Minibinder variants against a Paenarthrobacter winged helix-turn-helix regulator

The target was a winged helix-turn-helix transcriptional regulator from Paenarthrobacter, possibly one domain of the full protein. Its binding site spanned helices and a neighbouring pair of strands joined by a loop, and was rich in arginine.

Target sequence: MRILSTIDVMARFGKALADPTRAAVLQELKDGPAFPADLAQTIGVSRQILSNHLACLRDCGLVAAEPVGRRIRYELADARLGHALNDLLDTILSVDPAGDCVDPGSAPSTEERSTASHDPLEVRHERS

Starting 69-residue minibinder: MSKEDYERVLREAERVRESGDSSSDRYRLMDMLEDLADRKHDEEFEELFIILMKENAEAVIEKLRRIQS

Modelled complex:
């Protein structure tokens, strides 16, 4: 039998939020239930990518799924999760994009001194 | 239903059956069927979705074989 400590619960939560797509899914569901087609369109990802993330969130217990007719409706597993996300966002200050949170034990240091890069708008293929 | 879609759905349904119809695998197949129904505008995928929702992967496999036989 597994016993989840408060720390284990928080670690699972952080891992789920560490992916931008999963964070976007939780952000959308914070405002109410949604169907995968609408989530994929709003977030701008393929249905297959979304399905993988929904499976992860469902298996972690952060979202619930309910078949409705010929579709699956998703929602946050608990309304209190939505409140917690709002409180978290209300306390987060602006983050310097160059300052990344790096897990000191996960990989050899990437000695990437952030090189001065172009403006964040990298879609400029035409300079003429 | 294209042959490519038939084989894809059959393969996934067989995986669900082999997992003992686990909730995680059933929802993954349901997500696939919903997506296919939306993109292909094909009532067969909607029928398979409803069969999986109400029954199990074995019933989906049986329906698939009748569609293609």
């Amino acid at each position: 039998m597994r016993i989840l400590s408060t720390i284990d619960v928080m670690a699972r939560f952080g891992k789920a939020l560490a992916d931008p797509t999963r964070a976007a899914v939780l952000q959308e569901l914070k405002d109410g239930p949604a169907f995968p087609a609408d989530l994929a369109q709003t977030i701008g990802v393929s249905r297959q990518i979304l399905s993988n993330h929904l499976a992860c969130l469902r298996d972690c217990g952060l979202v619930a799924a309910e078949p409705v007719g010929r579709r699956i409706r998703y929602e946050l597993a608990d309304a209190r999760l939505g409140h917690a996300l709002n409180d978290l966002l209300d306390t987060i200050l602006s983050v310097d994009p160059a300052g990344d949170c790096v897990d000191p034990g996960s990989a050899p240091s990437t000695e990437e001194r952030s090189t001065a890069s172009h403006d964040p708008l990298e879609v400029r293929h035409e300079r003429s | 239903m294209s042959k490519e879609d038939y084989e894809r759905v059959l393969r996934e349904a067989e995986r669900v059956r082999e997992s003992g119809d686990s909730s995680s695998d059933r929802y993954r197949l349901m997500d696939m069927l919903e997506d296919l129904a939306d993109r292909k505008h094909d009532e067969e995928f909607e029928e398979l979705f409803i069969i999986l929702m109400k029954e199990n992967a074995e019933a989906v496999i049986e329906k698939l074989r009748r569609i293609q036989s």

All structures and binding effects described here were computational predictions, not measurements. Each variant was compared with the parent, the best design up to that point. Mutations always refer to the binder, whose helices 2 and 3 faced the target.

(1) Y27I, M30W and D31S altered helix 2. Y27 had rested against target R58, A65, P67 and I72, and M30 against target I72. D31 had hydrogen-bonded to target S51 and Y74 and formed a salt bridge with R58. Predicted affinity was far lower, and no reliable binding mode emerged. Losing an aromatic ring and a charge pair while adding a bulky tryptophan may have spoiled the fit.

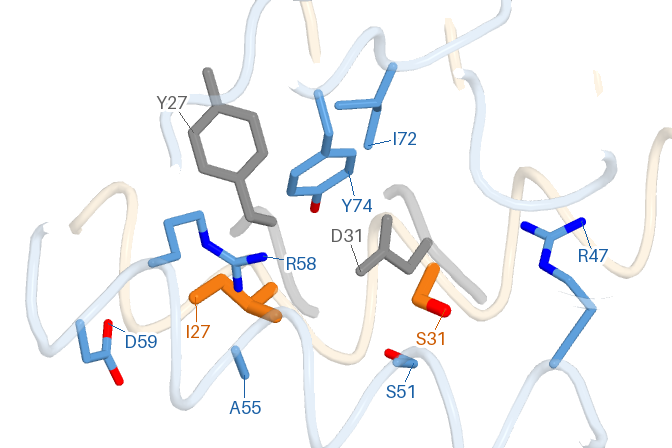
Y27I and D31S laid onto the parent's pose near target S51, R58, I72 and Y74, with old side chains gray, new ones orange and target residues blue. These views use one predicted model apiece and draw its polar contacts as dashes; some don't hold up in repeat predictions, and the text doesn't count them.

(2) E4A and V16A in helix 1 and H41G in a loop replaced residues with no steady target contact. The variant underperformed in silico and could not be placed with confidence. Contacts did not explain this, though the smaller residues may have loosened the binder's fold.

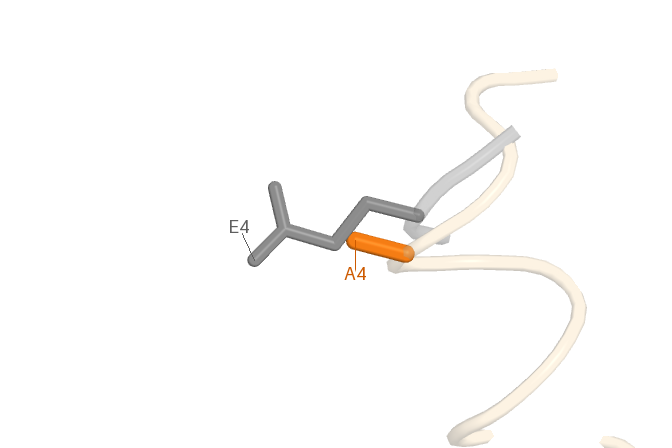
E4A, with no target residue close enough to draw.

(3) Y27M, E34G and D35L came next. Y27 had covered the target patch around P67, and D35 had lain against target R47. E34 had touched target R71 and hydrogen-bonded to the backbone of I72. A much weaker binder was expected, with no dependable pose. Glycine cannot supply that side-chain hydrogen bond and tends to destabilize helices, which may have compounded the loss of the ring.

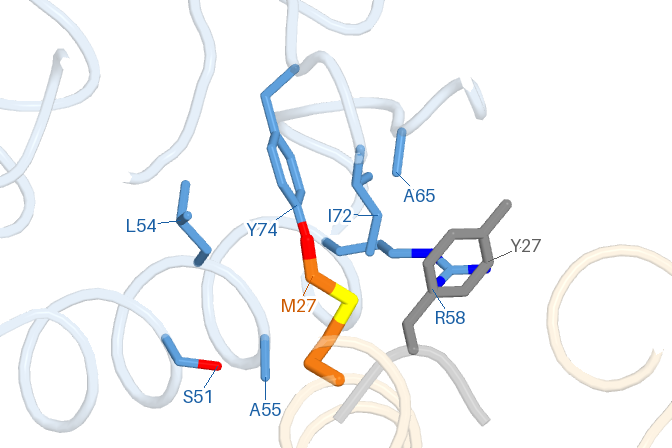
Y27M near target R58, A65 and I72.

(4) K3E, K40R and K54D changed three lysines that lacked steady target contacts. The set was predicted to be harmless but no improvement, and the parent was kept. The binder adopted a different pose, in which D54 touched target P36, formed a salt bridge with R47 and made a backbone-to-backbone hydrogen bond with I72. The new acid may have favored this alternative arrangement.

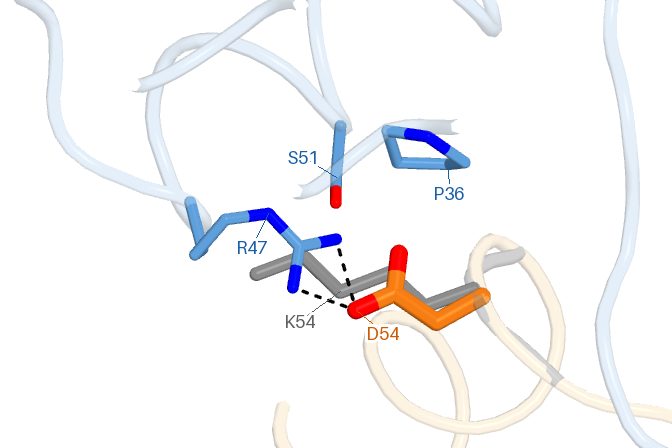
K54D, with the old binder laid onto the new pose, near target P36, R47 and S51.

(5) Y27F removed the hydroxyl from the ring lying on target R58, A65, P67 and I72, while E46K reversed a charge that had paired with target R70. Together they were predicted to be harmful, and the pose became uncertain. A lysine facing an arginine was a plausible cause, although the hydroxyl may also have mattered.

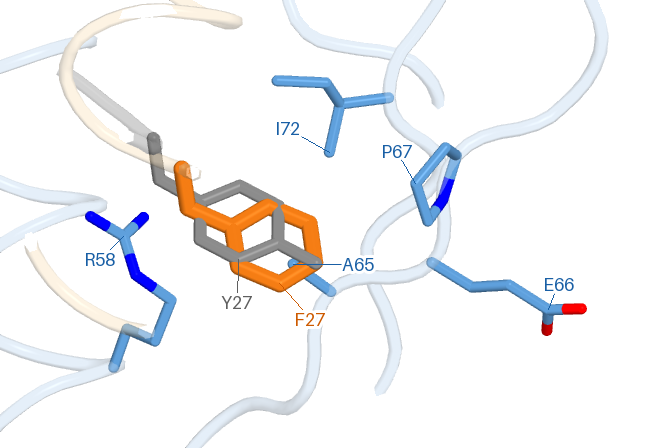
Y27F near target R58, A65, P67 and I72.

(6) M30V, E34Q and D35E replaced residues that had contacted target I72, the R71–I72 segment and R47, respectively. The variant scored far below the parent in silico, without a trustworthy pose. Valine is shorter than methionine and less suited to helices, and glutamine lacks the charge that complements this basic surface. Either could have contributed.

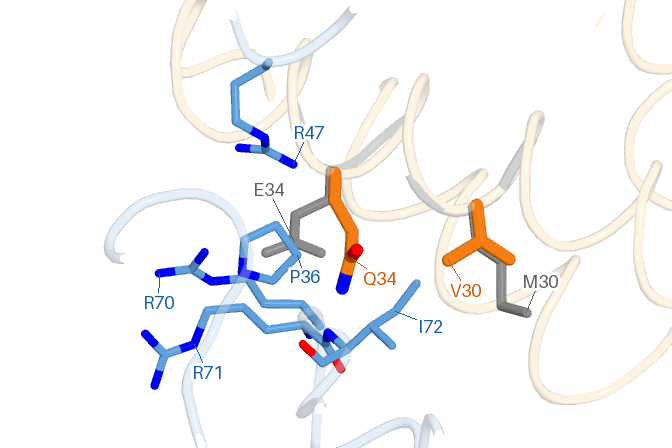
E34Q and M30V laid onto the parent's pose near target R47, R71 and I72.

(7) E34I, D35E and E46Y changed the acids that had met target R71 and I72, R47, and R70, respectively. Predicted affinity fell, and the binding mode was unresolved. Isoleucine could not keep the hydrogen bond to the target backbone, nor tyrosine the salt bridge, which probably accounted for some of the loss.

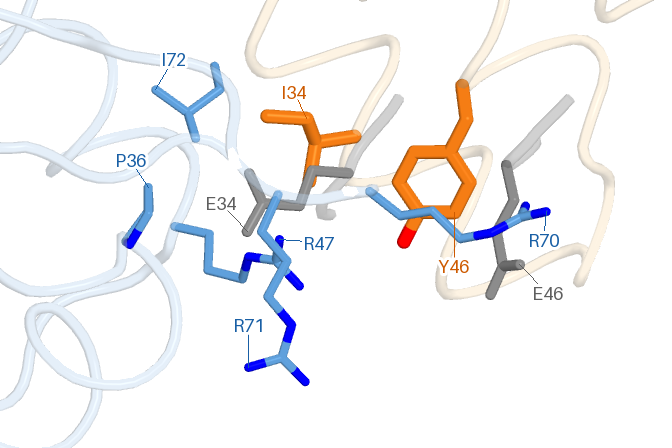
E34I and E46Y near target R47, R70, R71 and I72.

(8) D31E lengthened the acid bonded to target S51, R58 and Y74, D35L replaced the one beside target R47, and K54D changed a residue without steady contact. The combination was predicted to be very harmful and yielded no convincing complex. The longer acid may have fitted its partners poorly, but its effect was not isolated.

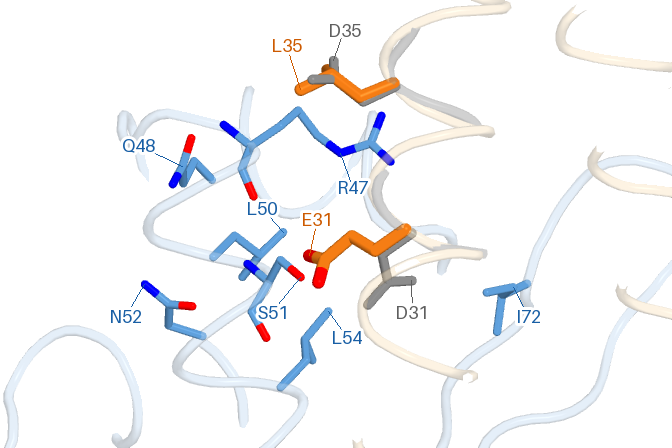
D31E and D35L laid onto the parent's pose near target R47, S51 and N52.

(9) M30V and D35E were tried without E34Q, altering the contacts with target I72 and R47. The pair underperformed badly in silico, again with no settled pose. E34Q was therefore not required for a large loss like that of variant 6. Reduced nonpolar contact at position 30 or a misplaced carboxylate at 35 could have been responsible.

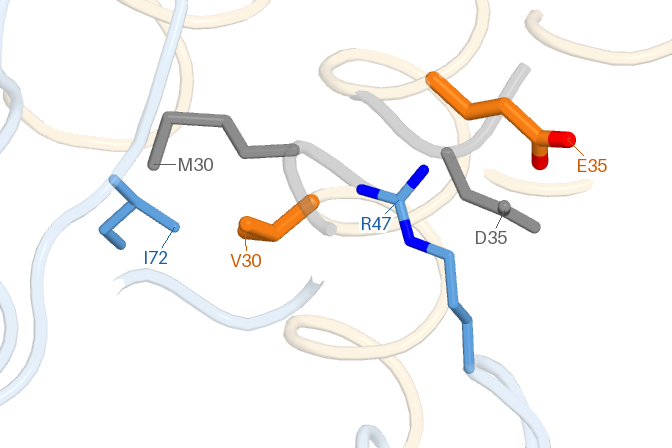
M30V and D35E near target R47 and I72.

(10) L52M in helix 3 and K63R in helix 4 were conservative changes at positions with no steady target contact. The variant outperformed the starting design in silico and became the parent. Neither new residue engaged the target, so any benefit was presumably indirect, perhaps through the binder's own packing.

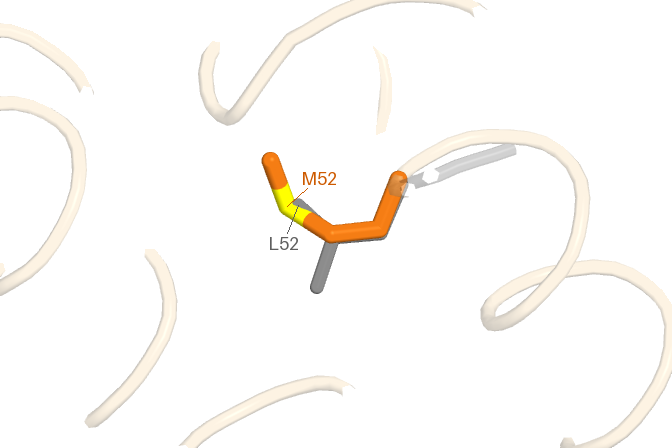
L52M, with no target residue close enough to draw.

(11) S23E and K54D placed acids at two positions that had not steadily touched the target. Predicted affinity dropped sharply, and no pose was well supported. No lost contact explained this. K54D had now appeared in one variant with a different pose and two with uncertain ones, suggesting that it might unsettle the original arrangement.

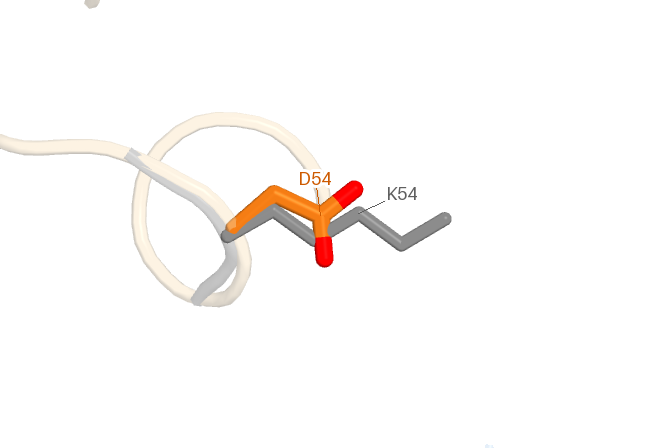
K54D laid onto the parent's pose, with no target residue close enough to draw.

(12) E34S, E46D and F49N all affected contacts with target R70–I72. E34 had bonded to the backbone there, E46 had paired with R70, and F49 had lain across all three residues. The variant was expected to bind far more weakly and had no reliable placement. Serine was probably too short for the backbone bond, and asparagine offered little of the ring's nonpolar surface.

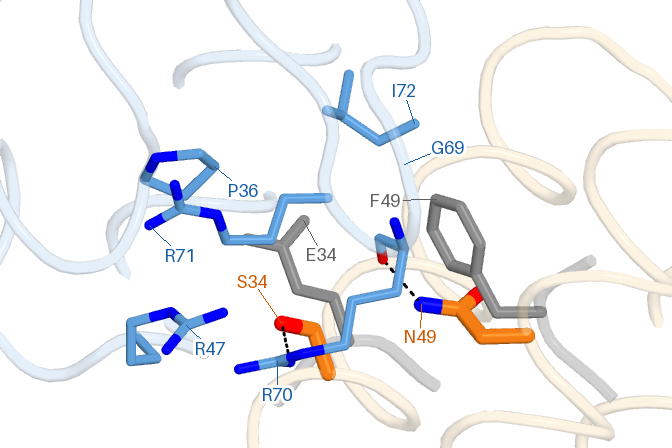
E34S and F49N near target R70, R71 and I72.

(13) E12L and S23E changed residues without steady contacts, while D35I replaced an aspartate that, in this parent, both touched target R47 and formed a salt bridge with it. The set was predicted to be helpful and was carried forward. I35 still lay against R47, whereas L12 and E23 made no steady contact. Isoleucine may have suited the arginine's aliphatic stem, but leucine here had accompanied two large losses, so hydrophobicity alone was not an established explanation.

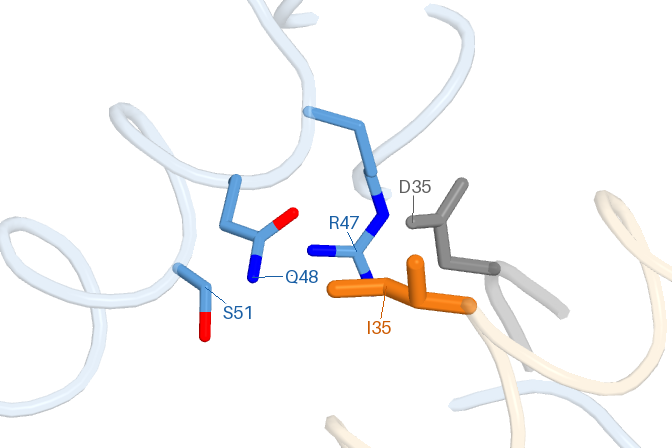
D35I near target R47, Q48 and S51.

(14) R26K and R39E changed two arginines lacking steady contacts, and E46D shortened the acid paired with target R70. Predicted affinity was higher, making this the new parent. D46 kept both the packing and the salt bridge, K26 and E39 made no steady contact, and binder M30 gained contact with target P67. A more negative binder may have complemented the basic site better. The result also suggested that E46D was not the main problem in variant 12.

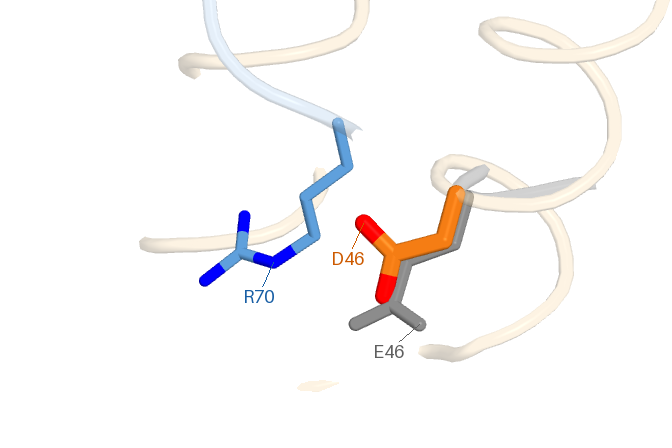
E46D beside target R70.

(15) D31A, I50L and M53R replaced residues that had, respectively, hydrogen-bonded to target S51, grazed G69 and rested on P67. The variant scored level with the parent in silico and was not adopted. In a shifted pose, A31 touched target P36 and S51, L50 reached R70, and R53 kept the P67 contact while hydrogen-bonding to the G69 backbone. Binder D5 and E23 gained salt bridges with target R47 and R58, respectively. However, binder R8 approached the like-charged R47, E34 and D38 lost their bridges to it, and M30 left target P67. These gains and losses apparently cancelled.

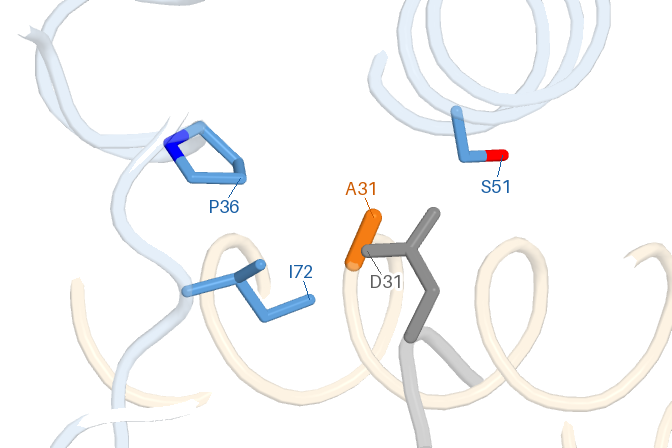
D31A near target P36, S51 and I72.

(16) E7Q changed a residue with no steady contact, and I50L one that only brushed target G69. Predicted affinity was essentially unchanged, and the parent was retained. Q7 made no steady contact and L50 remained marginal, consistent with both lying outside the main interface.

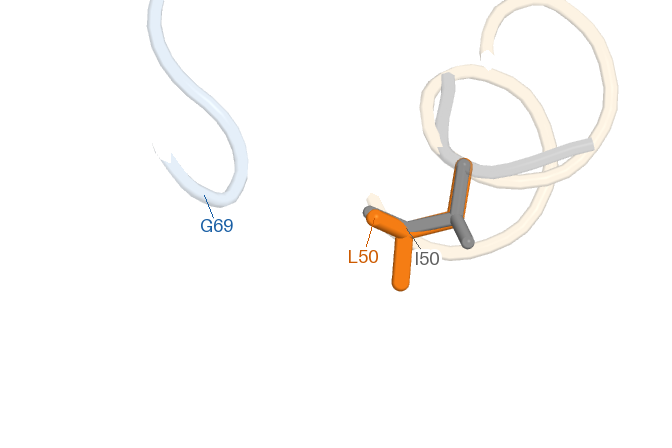
I50L near target G69.

The best design was variant 14, which carried E12L, S23E, R26K, D35I, R39E, E46D, L52M and K63R. It far outperformed the starting design in silico, and its interface was predicted with confidence.

Final sequence: MSKEDYERVLRLAERVRESGDSESDKYRLMDMLEILADEKHDEEFDELFIIMMKENAEAVIERLRRIQS

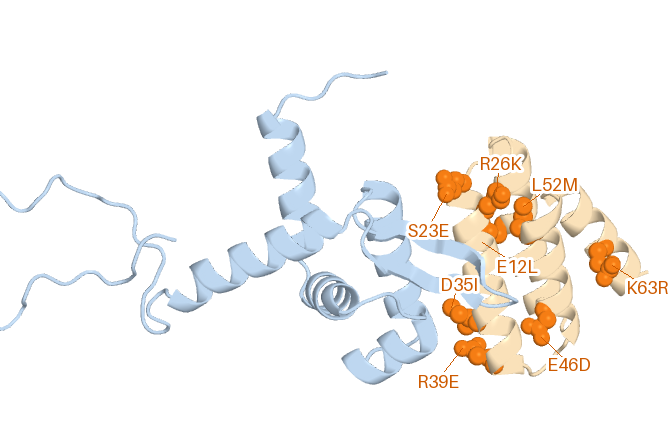
The final complex, with the target pale blue, the binder pale orange and side chains that differ from the start shown as orange spheres.

Because every variant combined mutations, preferences at single positions remained inferences. The predictions favored a nonpolar centre, with binder Y27 on target R58, A65, P67 and I72, F49 across target R70–I72, and M30 and M53 on target P67. Around it they favored acids facing target arginines: E34 and D38 at R47, and aspartate or glutamate at position 46 for R70. E34 also bonded to the target's I72 backbone, and isoleucine at 35 lay against R47. Binder S24 and R28 engaged target D59, and D31 bonded to target S51, although alanine at 31 was tolerated in a shifted pose.

The predictions argued against replacing binder Y27, M30, E34 or F49, since every variant that did so fared worse. They also disfavored combinations containing lysine or tyrosine at 46, glutamate or leucine at 35, or serine or glutamate at 31, and gave reason for caution with aspartate at 54.